A lone tryptophan lies among the exposed aromatic rings on the β-strands of the target, a cold-shock protein from Alphaproteobacteria, and loops bearing charged residues border this patch. The binder was a nanobody (VHH) of 125 residues. All structures and binding effects described here were computed and would need experiments to confirm them.

Target sequence: MQKGNVAWFSAGKGFGFITPEGSSEDIYINIKIVRDAGFEALESGQAVGYETGEGQDGRPSVVKLTLL

Starting nanobody: QVQLQESGGGTVQPGGSLKLSCSAAPESALYLGSMGWFRQAPGQEREFVAGILLAVGDAYYADSVKGRFTISRDNAMNAVYLQMNSVKAEDTAVYYCAASRRARFSDSEESYDYWGQGTQVTVSS

This is the structural model for those sequences.
């Protein structure tokens, strides 16, 4: 399980980004993943655990979210 | 280290169109969160023109270019483009491509970690 903090999230746009612990490379998260974890939205700075998979065009994206 | 290569600069008539390109090396493009364009006219400070979030393609613009310029991405080509339409004399500047590993909407130079060498756009009557 990777750890990070929510950089920002917009329920209106339906996505956001996670800043990984120890990295400057933000990772995409779709609102579907947030809802699959049982939540409506995320807040900036929120600590999360996550798993990554290969998303669009080989870019990493969050495939599983765990609130810490 | 990210290397950015700009192309497409040149001379264009007022009211005309020009398309700028900026590419990143394939090994680094997957780790960039955002890219954008800045410009600097003689005797002026460098100013924001347009930016784009690479993962989603959402774009944002300086007020001075809204409706005339369009930023777009082509992740298969590891490139971003600036389509400049209805150009004016005030668009004459050196245009710089910039990139960040962060995925954020920012018009600040400090938010961008990597910069190209610049390409000249001249609007002449």
């Amino acid at each position: 399980m990777q750890k990070g903090n929510v950089a920002w999230f917009s329920a209106g746009k339906g996505f956001g980004f996670i800043t990984p612990e120890g990295s400057s490379e933000d990772i995409y998260i779709n609102i579907k993943i947030v809802r699959d974890a049982g939540f409506e939205a995320l807040e900036s700075g929120q600590a999360v655990g996550y798993e990554t998979g290969e998303g669009q065009d080989g870019r990493p994206s969050v495939v599983k979210l765990t609130l810490l | 280290q990210v290397q950015l290569q700009e192309s497409g600069g040149g001379t264009v008539q007022p009211g005309g169109s020009l398309k700028l390109s900026c590419s990143a090396a394939p090994e680094s493009a997957l780790y960039l969160g955002s890219m954008g364009w800045f410009r600097q006219a003689p005797g002026q400070e460098r100013e924001f023109v347009a930016g784009i979030l690479l993962a989603v393609g959402d774009a944002y613009y300086a007020d001075s270019v809204k409706g005339r310029f369009t930023i777009s991405r082509d992740n298969a080509m590891n490139a971003v483009y600036l389509q400049m339409n209805s150009v004016k004399a005030e668009d004459t500047a050196v245009y710089y491509c910039a990139a960040s590993r962060r995925a954020r909407f920012s018009d600040s130079e400090e938010s961008y970690d990597y910069w190209g060498q610049g390409t000249q756009v001249t609007v002449s009557s």

Residues were numbered sequentially along each chain, without an antibody numbering scheme. Each candidate was made from, and compared with, the best design so far, called the baseline. All substitutions were in the binder.

With Tyr31Phe+Ala55Tyr introduced, predicted affinity rose sharply, and this candidate became the baseline. In CDR2, Ala55 had rested against target Phe17 alone. Tyr55 also reached target Tyr28, Gln56 and Arg59 and hydrogen-bonded to the Gln56 backbone. In CDR1, residue 31 left target Glu25 for Gly58, Arg59 and Pro60. Filling the space beside the target's rings plausibly helped, although the two substitutions were not separated.

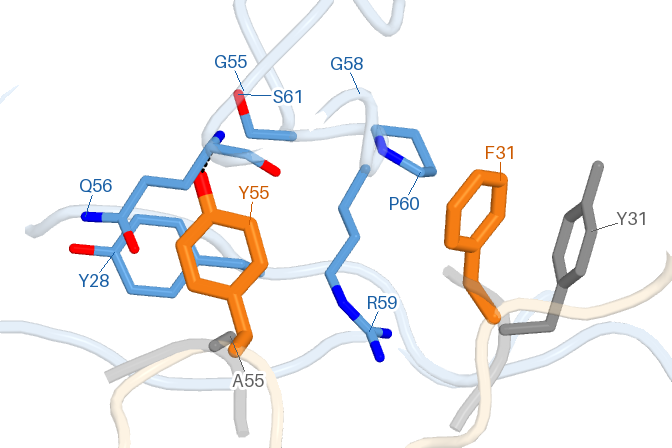
Ala55Tyr and Tyr31Phe are shown near target Tyr28, Gln56, Arg59 and Pro60, with old side chains gray, new ones orange and target residues blue. Each close-up shows one of several predicted models, with close polar atoms joined by dashes; the text follows the consensus of the predictions, so the two can differ.

Carrying Leu53Arg+Arg102Pro, the binder was predicted to attach much less firmly. No reliable pose emerged. In the baseline, CDR2 Leu53 lay against target Trp8, while CDR3 Arg102 formed a salt bridge with target Asp26 and a hydrogen bond to the Ser24 backbone. Arginine put a charge at a hydrophobic contact, and proline removed a backbone NH and constrained the loop. Either could have been responsible.

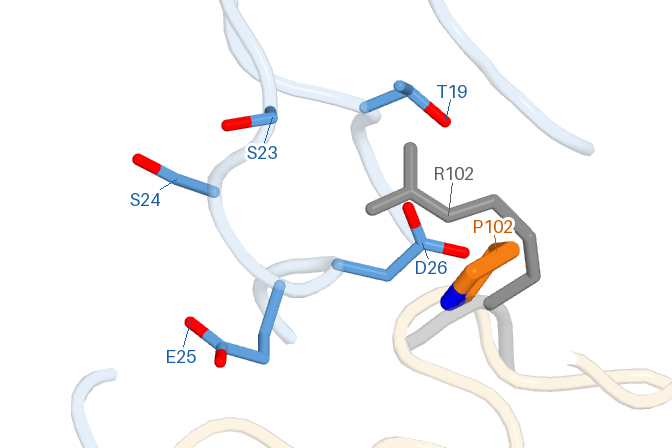
Arg102Pro is shown near target Ser24, Glu25 and Asp26, with the variant laid onto the earlier design's pose.

The binder with Phe31His was expected to bind more avidly than the baseline, which it replaced. Residue 31 gave up target Gly58, Arg59 and Pro60 and returned to Glu25, now hydrogen-bonding to it as well as packing against it. An imidazole can donate a hydrogen bond to a carboxylate, which a phenyl ring cannot, and this probably explained the gain.

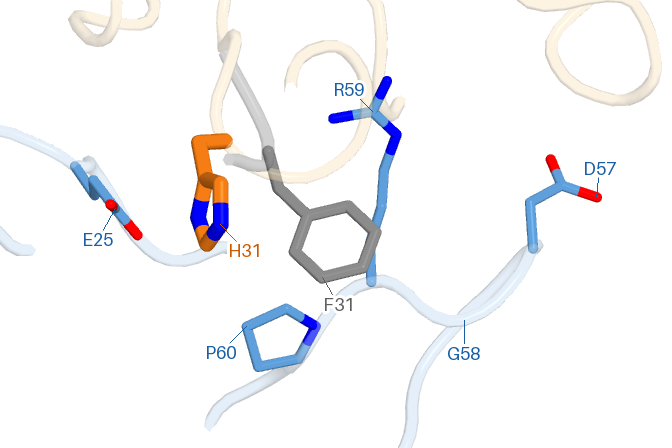
Phe31His is shown with target Glu25, Gly58, Arg59 and Pro60.

Arg101Leu+Ala103Trp was likely, relative to the baseline, to be highly detrimental to binding. The complex could not be modelled with confidence. In CDR3, Arg101 had formed a salt bridge with target Glu25 and a main-chain hydrogen bond with Asp26. Ala103 had sat against target Phe17, its backbone bonded to Trp8 and Asp26. Tryptophan may have been too bulky for so close an approach, and leucine offered the acidic loop no polar side chain.

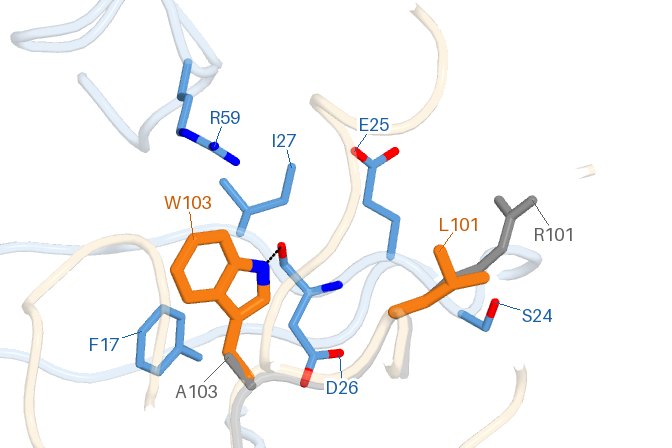
Ala103Trp and Arg101Leu are shown near target Phe17, Ser24, Glu25 and Asp26.

Taken alone, the Tyr55Phe variant was predicted to bind far less tightly than the baseline. The ring still lay against target Phe17, Tyr28 and Arg59, but it lost target Gly55 and Gln56, including the hydrogen bond to the Gln56 backbone. New contacts from binder Arg102 to target Thr19 and Ser24 did not compensate. Since only a hydroxyl had been removed, that group appeared to be an important anchor.

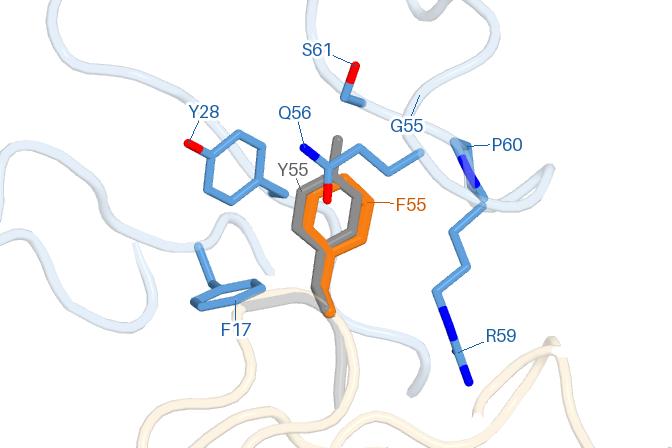
Tyr55Phe is shown among target Phe17, Tyr28, Gly55, Gln56 and Arg59.

With Tyr55Met introduced, computed affinity fell steeply. Like phenylalanine, methionine reached target Phe17, Tyr28 and Arg59 but neither Gly55 nor Gln56. Elsewhere, binder Arg101 stopped packing on target Glu25, and Arg102 gained a hydrogen bond to Thr19. Hydrophobic bulk, whether rigid or flexible, seemed insufficient without tyrosine's polar tip.

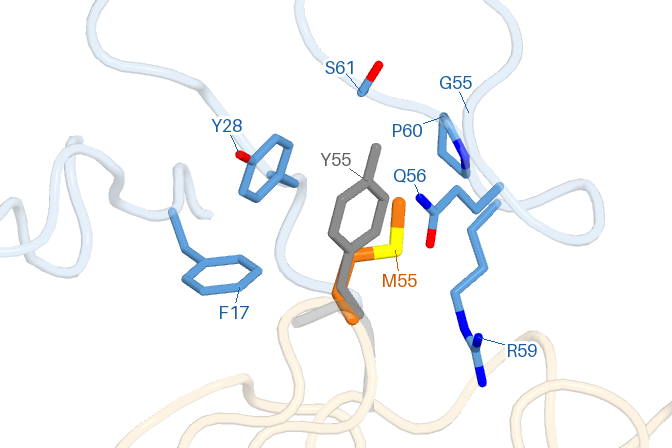
Tyr55Met is shown among target Phe17, Tyr28, Gln56 and Arg59.

Carrying Tyr55Phe+Asp58Asn, the binder was expected to attach much less firmly. This time Phe55 did touch target Gln56, though it still could not hydrogen-bond to it. In CDR2, neutral Asn58 merely grazed target Lys13 and Phe15, where aspartate had formed a salt bridge with Lys13. Because Tyr55Phe was already costly alone, the price of removing the charge remained unclear.

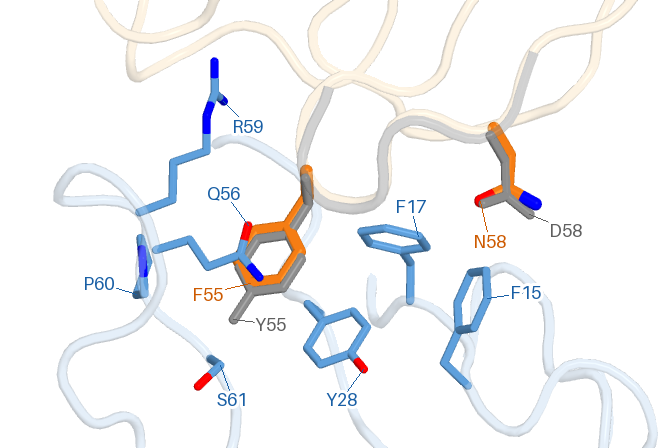
Tyr55Phe and Asp58Asn are shown with target Phe15, Phe17, Tyr28 and Gln56.

The binder with Leu53Phe+Asp58Arg was predicted to bind far less avidly than the baseline. It could not be placed reliably on the target. Arginine replaced the acidic partner of target Lys13 with a like charge, which would be expected to repel it. Phenylalanine may also have fitted against target Trp8 less well than leucine had.

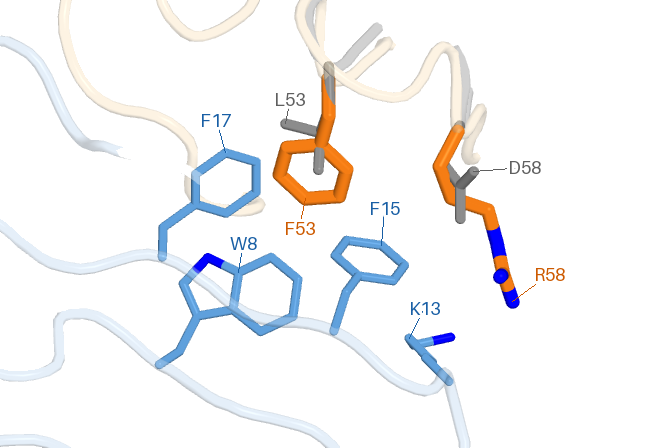
Asp58Arg and Leu53Phe are shown near target Trp8, Lys13, Phe15 and Phe17.

Arg102Gly+Phe105Glu was likely to be about neutral for predicted binding, and the baseline was retained. In CDR3, Arg102, which by then only packed on target Asp26, gave way to a glycine that bonded main chain to main chain with Ser24. Residue 105 exchanged packing on target Trp8 and Lys13 for a salt bridge with Lys13. The new polar contacts may have offset the lost packing, so neither original side chain seemed indispensable.

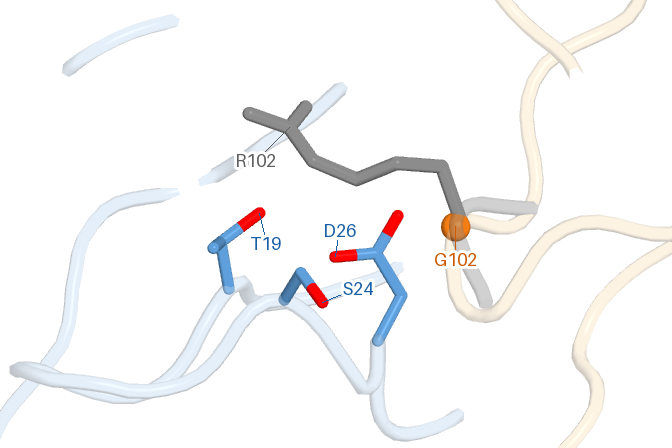
Arg102Gly is shown beside target Thr19, Ser24 and Asp26.

On its own, the Leu54Asp variant was predicted to bind much less tightly than the baseline. No dependable pose was found. Leu54, in CDR2, had packed against target Arg59, so an acid might have seemed a natural partner. The result suggested instead that this position needed a nonpolar side chain, whether to lie along the arginine or to support the shape of CDR2.

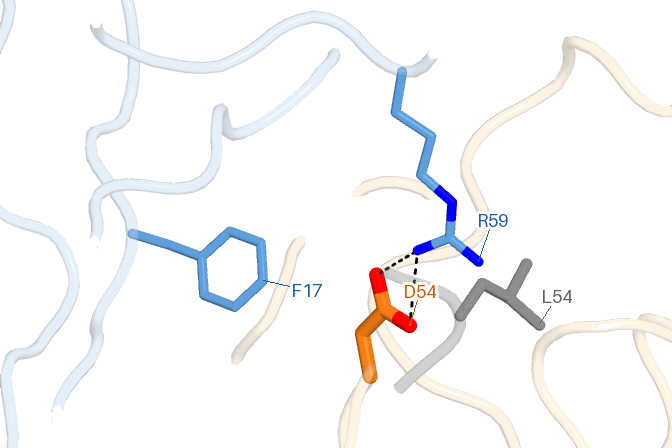
Leu54Asp is shown near target Phe17 and Arg59.

With Leu54Trp+Asp58Ile introduced, modelled affinity dropped substantially. Tryptophan hardly reached target Arg59, and isoleucine settled against target Phe15 without the Lys13 salt bridge. The losses spread: binder Ala29 no longer bonded to Arg59, Tyr55 no longer packed on Gln56, and framework Asn75 lost its hydrogen bond to target Asp57. The bulky indole may have disturbed this whole edge of the site.

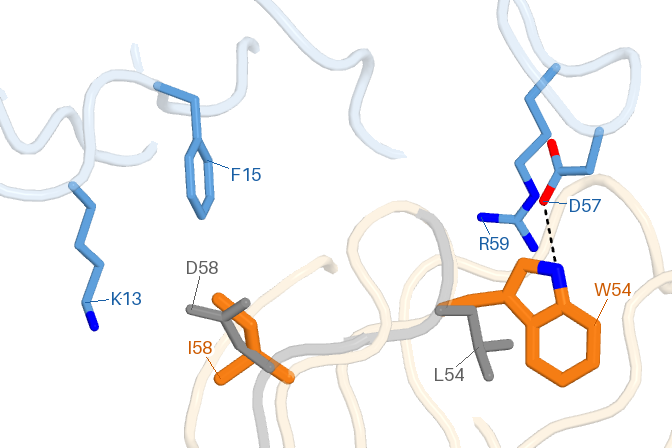
Asp58Ile and Leu54Trp are shown with target Lys13, Phe15, Asp57 and Arg59.

Carrying Tyr55Ile+Ala103Gln, the binder was predicted to attach far less firmly. Its placement on the target became uncertain. Isoleucine lacked both the reach and the hydroxyl with which tyrosine had engaged target Gln56, consistent with the earlier replacements of Tyr55. Glutamine may additionally have crowded the space where Ala103 met target Phe17.

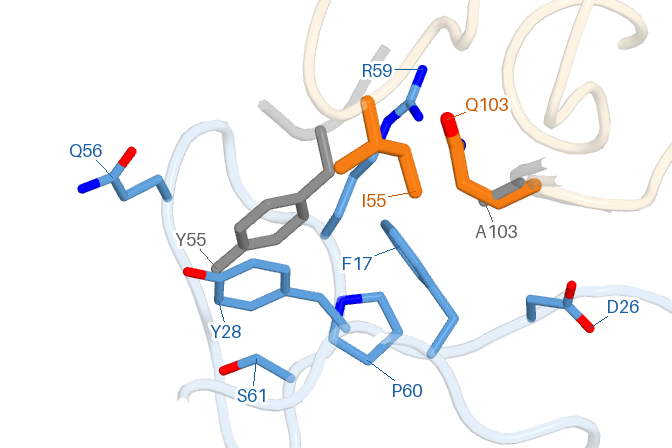
Tyr55Ile and Ala103Gln are shown near target Phe17, Asp26, Tyr28 and Gln56.

The binder with Leu30Ile+Phe105Leu was expected to bind much less avidly than the baseline. In CDR1, Ile30 kept the backbone hydrogen bond to target Arg59 and added packing against it, and binder Arg101 and Arg102 gained contacts with target Ser24. Leu105, however, made no lasting contact, leaving target Trp8 and Lys13 without the phenyl ring. Unlike the earlier glutamate, it offered no salt bridge in exchange, which may have accounted for the decline, although Ile30 could not be excluded.

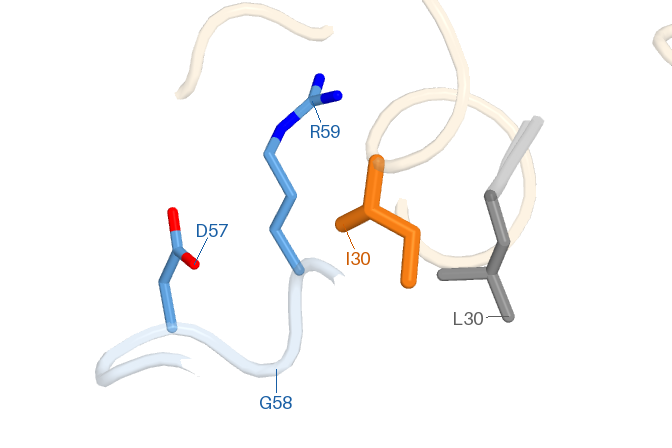
Leu30Ile is shown beside target Asp57, Gly58 and Arg59.

Ala29Tyr+Arg101Ser was likely to be highly beneficial for predicted binding, and it became the baseline. Ser101 gave up the salt bridge with target Glu25 but hydrogen-bonded to both the side chain and backbone of Ser24, while still packing on Glu25 and bonding to the Asp26 main chain. In CDR1, Tyr29 made the same backbone bond to target Arg59 as alanine had. Binder Leu30 gained packing on Arg59, and Arg102 on Ser24. A short polar side chain may have seated CDR3 more snugly, but neither substitution was tested alone.

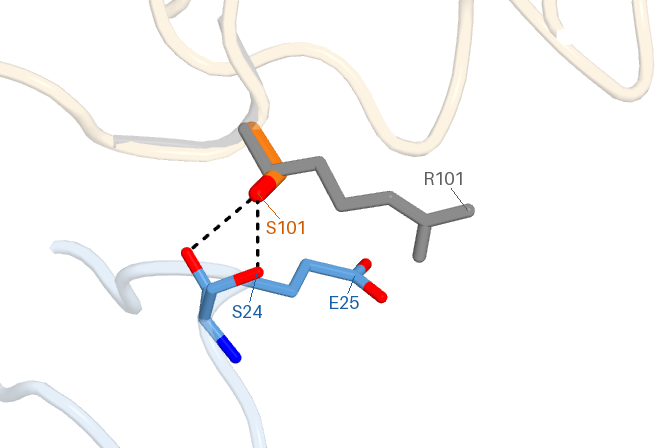
Arg101Ser is shown with target Ser24 and Glu25.

The Asp58Glu+Ala103Val variant was predicted to bind less tightly than the baseline. Glu58 preserved the salt bridge with target Lys13 and added packing against it. Val103 preserved the backbone bonds to target Trp8 and Asp26 and now packed on both, as well as on Phe17. The contacts did not explain the decline, though the larger side chains may have strained an already close fit.

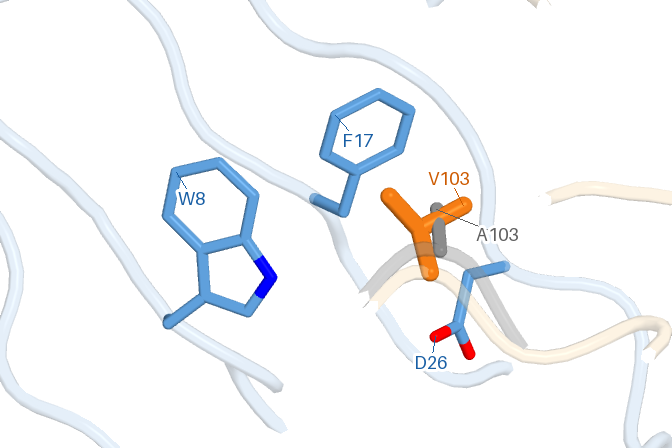
Ala103Val is shown with target Trp8, Phe17 and Asp26.

With Tyr29Leu+Leu54Tyr introduced, predicted affinity fell markedly. No convincing pose remained. Tyr29 had bonded to target Arg59 through its backbone, and Leu54 had by then only brushed that residue, so direct contacts gave little explanation. As with tryptophan, an aromatic ring at position 54 may have distorted CDR2.

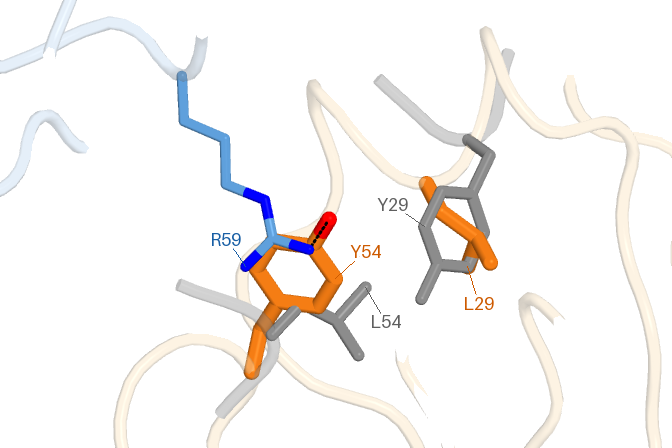
Leu54Tyr and Tyr29Leu are shown near target Arg59.

The best design overall carried Ala29Tyr+Tyr31His+Ala55Tyr+Arg101Ser. It had a confidently modelled interface and was predicted to bind far better than the starting nanobody.

Final sequence: QVQLQESGGGTVQPGGSLKLSCSAAPESYLHLGSMGWFRQAPGQEREFVAGILLYVGDAYYADSVKGRFTISRDNAMNAVYLQMNSVKAEDTAVYYCAASSRARFSDSEESYDYWGQGTQVTVSS

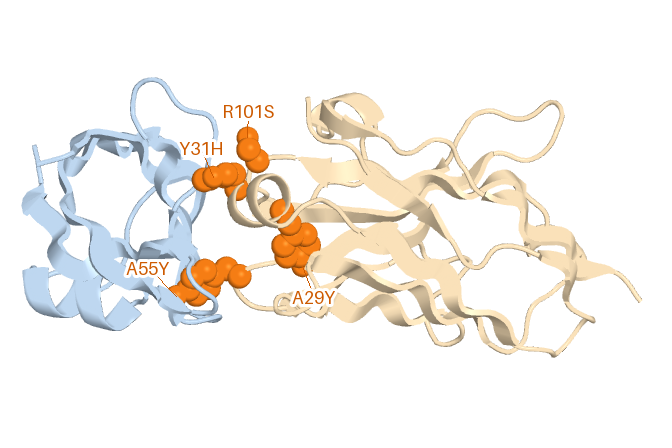
The whole final complex is shown with the target pale blue, the binder pale orange and the side chains that differ from the start as orange spheres.

Overall, the predictions favored a binder that covered the target's aromatic patch and hydrogen-bonded to its edges. The clearest preference was for tyrosine at binder position 55, with its ring against target Phe17, Tyr28 and Arg59 and its hydroxyl available to the Gln56 backbone. Binder Leu53 and Phe105 covered target Trp8, Val56 met target Phe15 and Tyr28, and Asp58 paired with target Lys13. Along the target's Ser24 to Asp26 loop, the favored residues were histidine at binder position 31 and, on evidence from a paired substitution, serine at 101, with a small alanine at 103. The CDR1 backbone at positions 29, 30 and 32 held target Arg59, and framework Asn75 bonded to target Asp57.

The predictions disfavored removing the Tyr55 hydroxyl or putting an acid at binder position 54. Replacing Leu53 or Asp58, enlarging Ala103, placing a ring at 54, or introducing proline at 102 or leucine at 101 or 105 also fared poorly, though only in paired substitutions. Additional packing did not by itself ensure better predicted binding.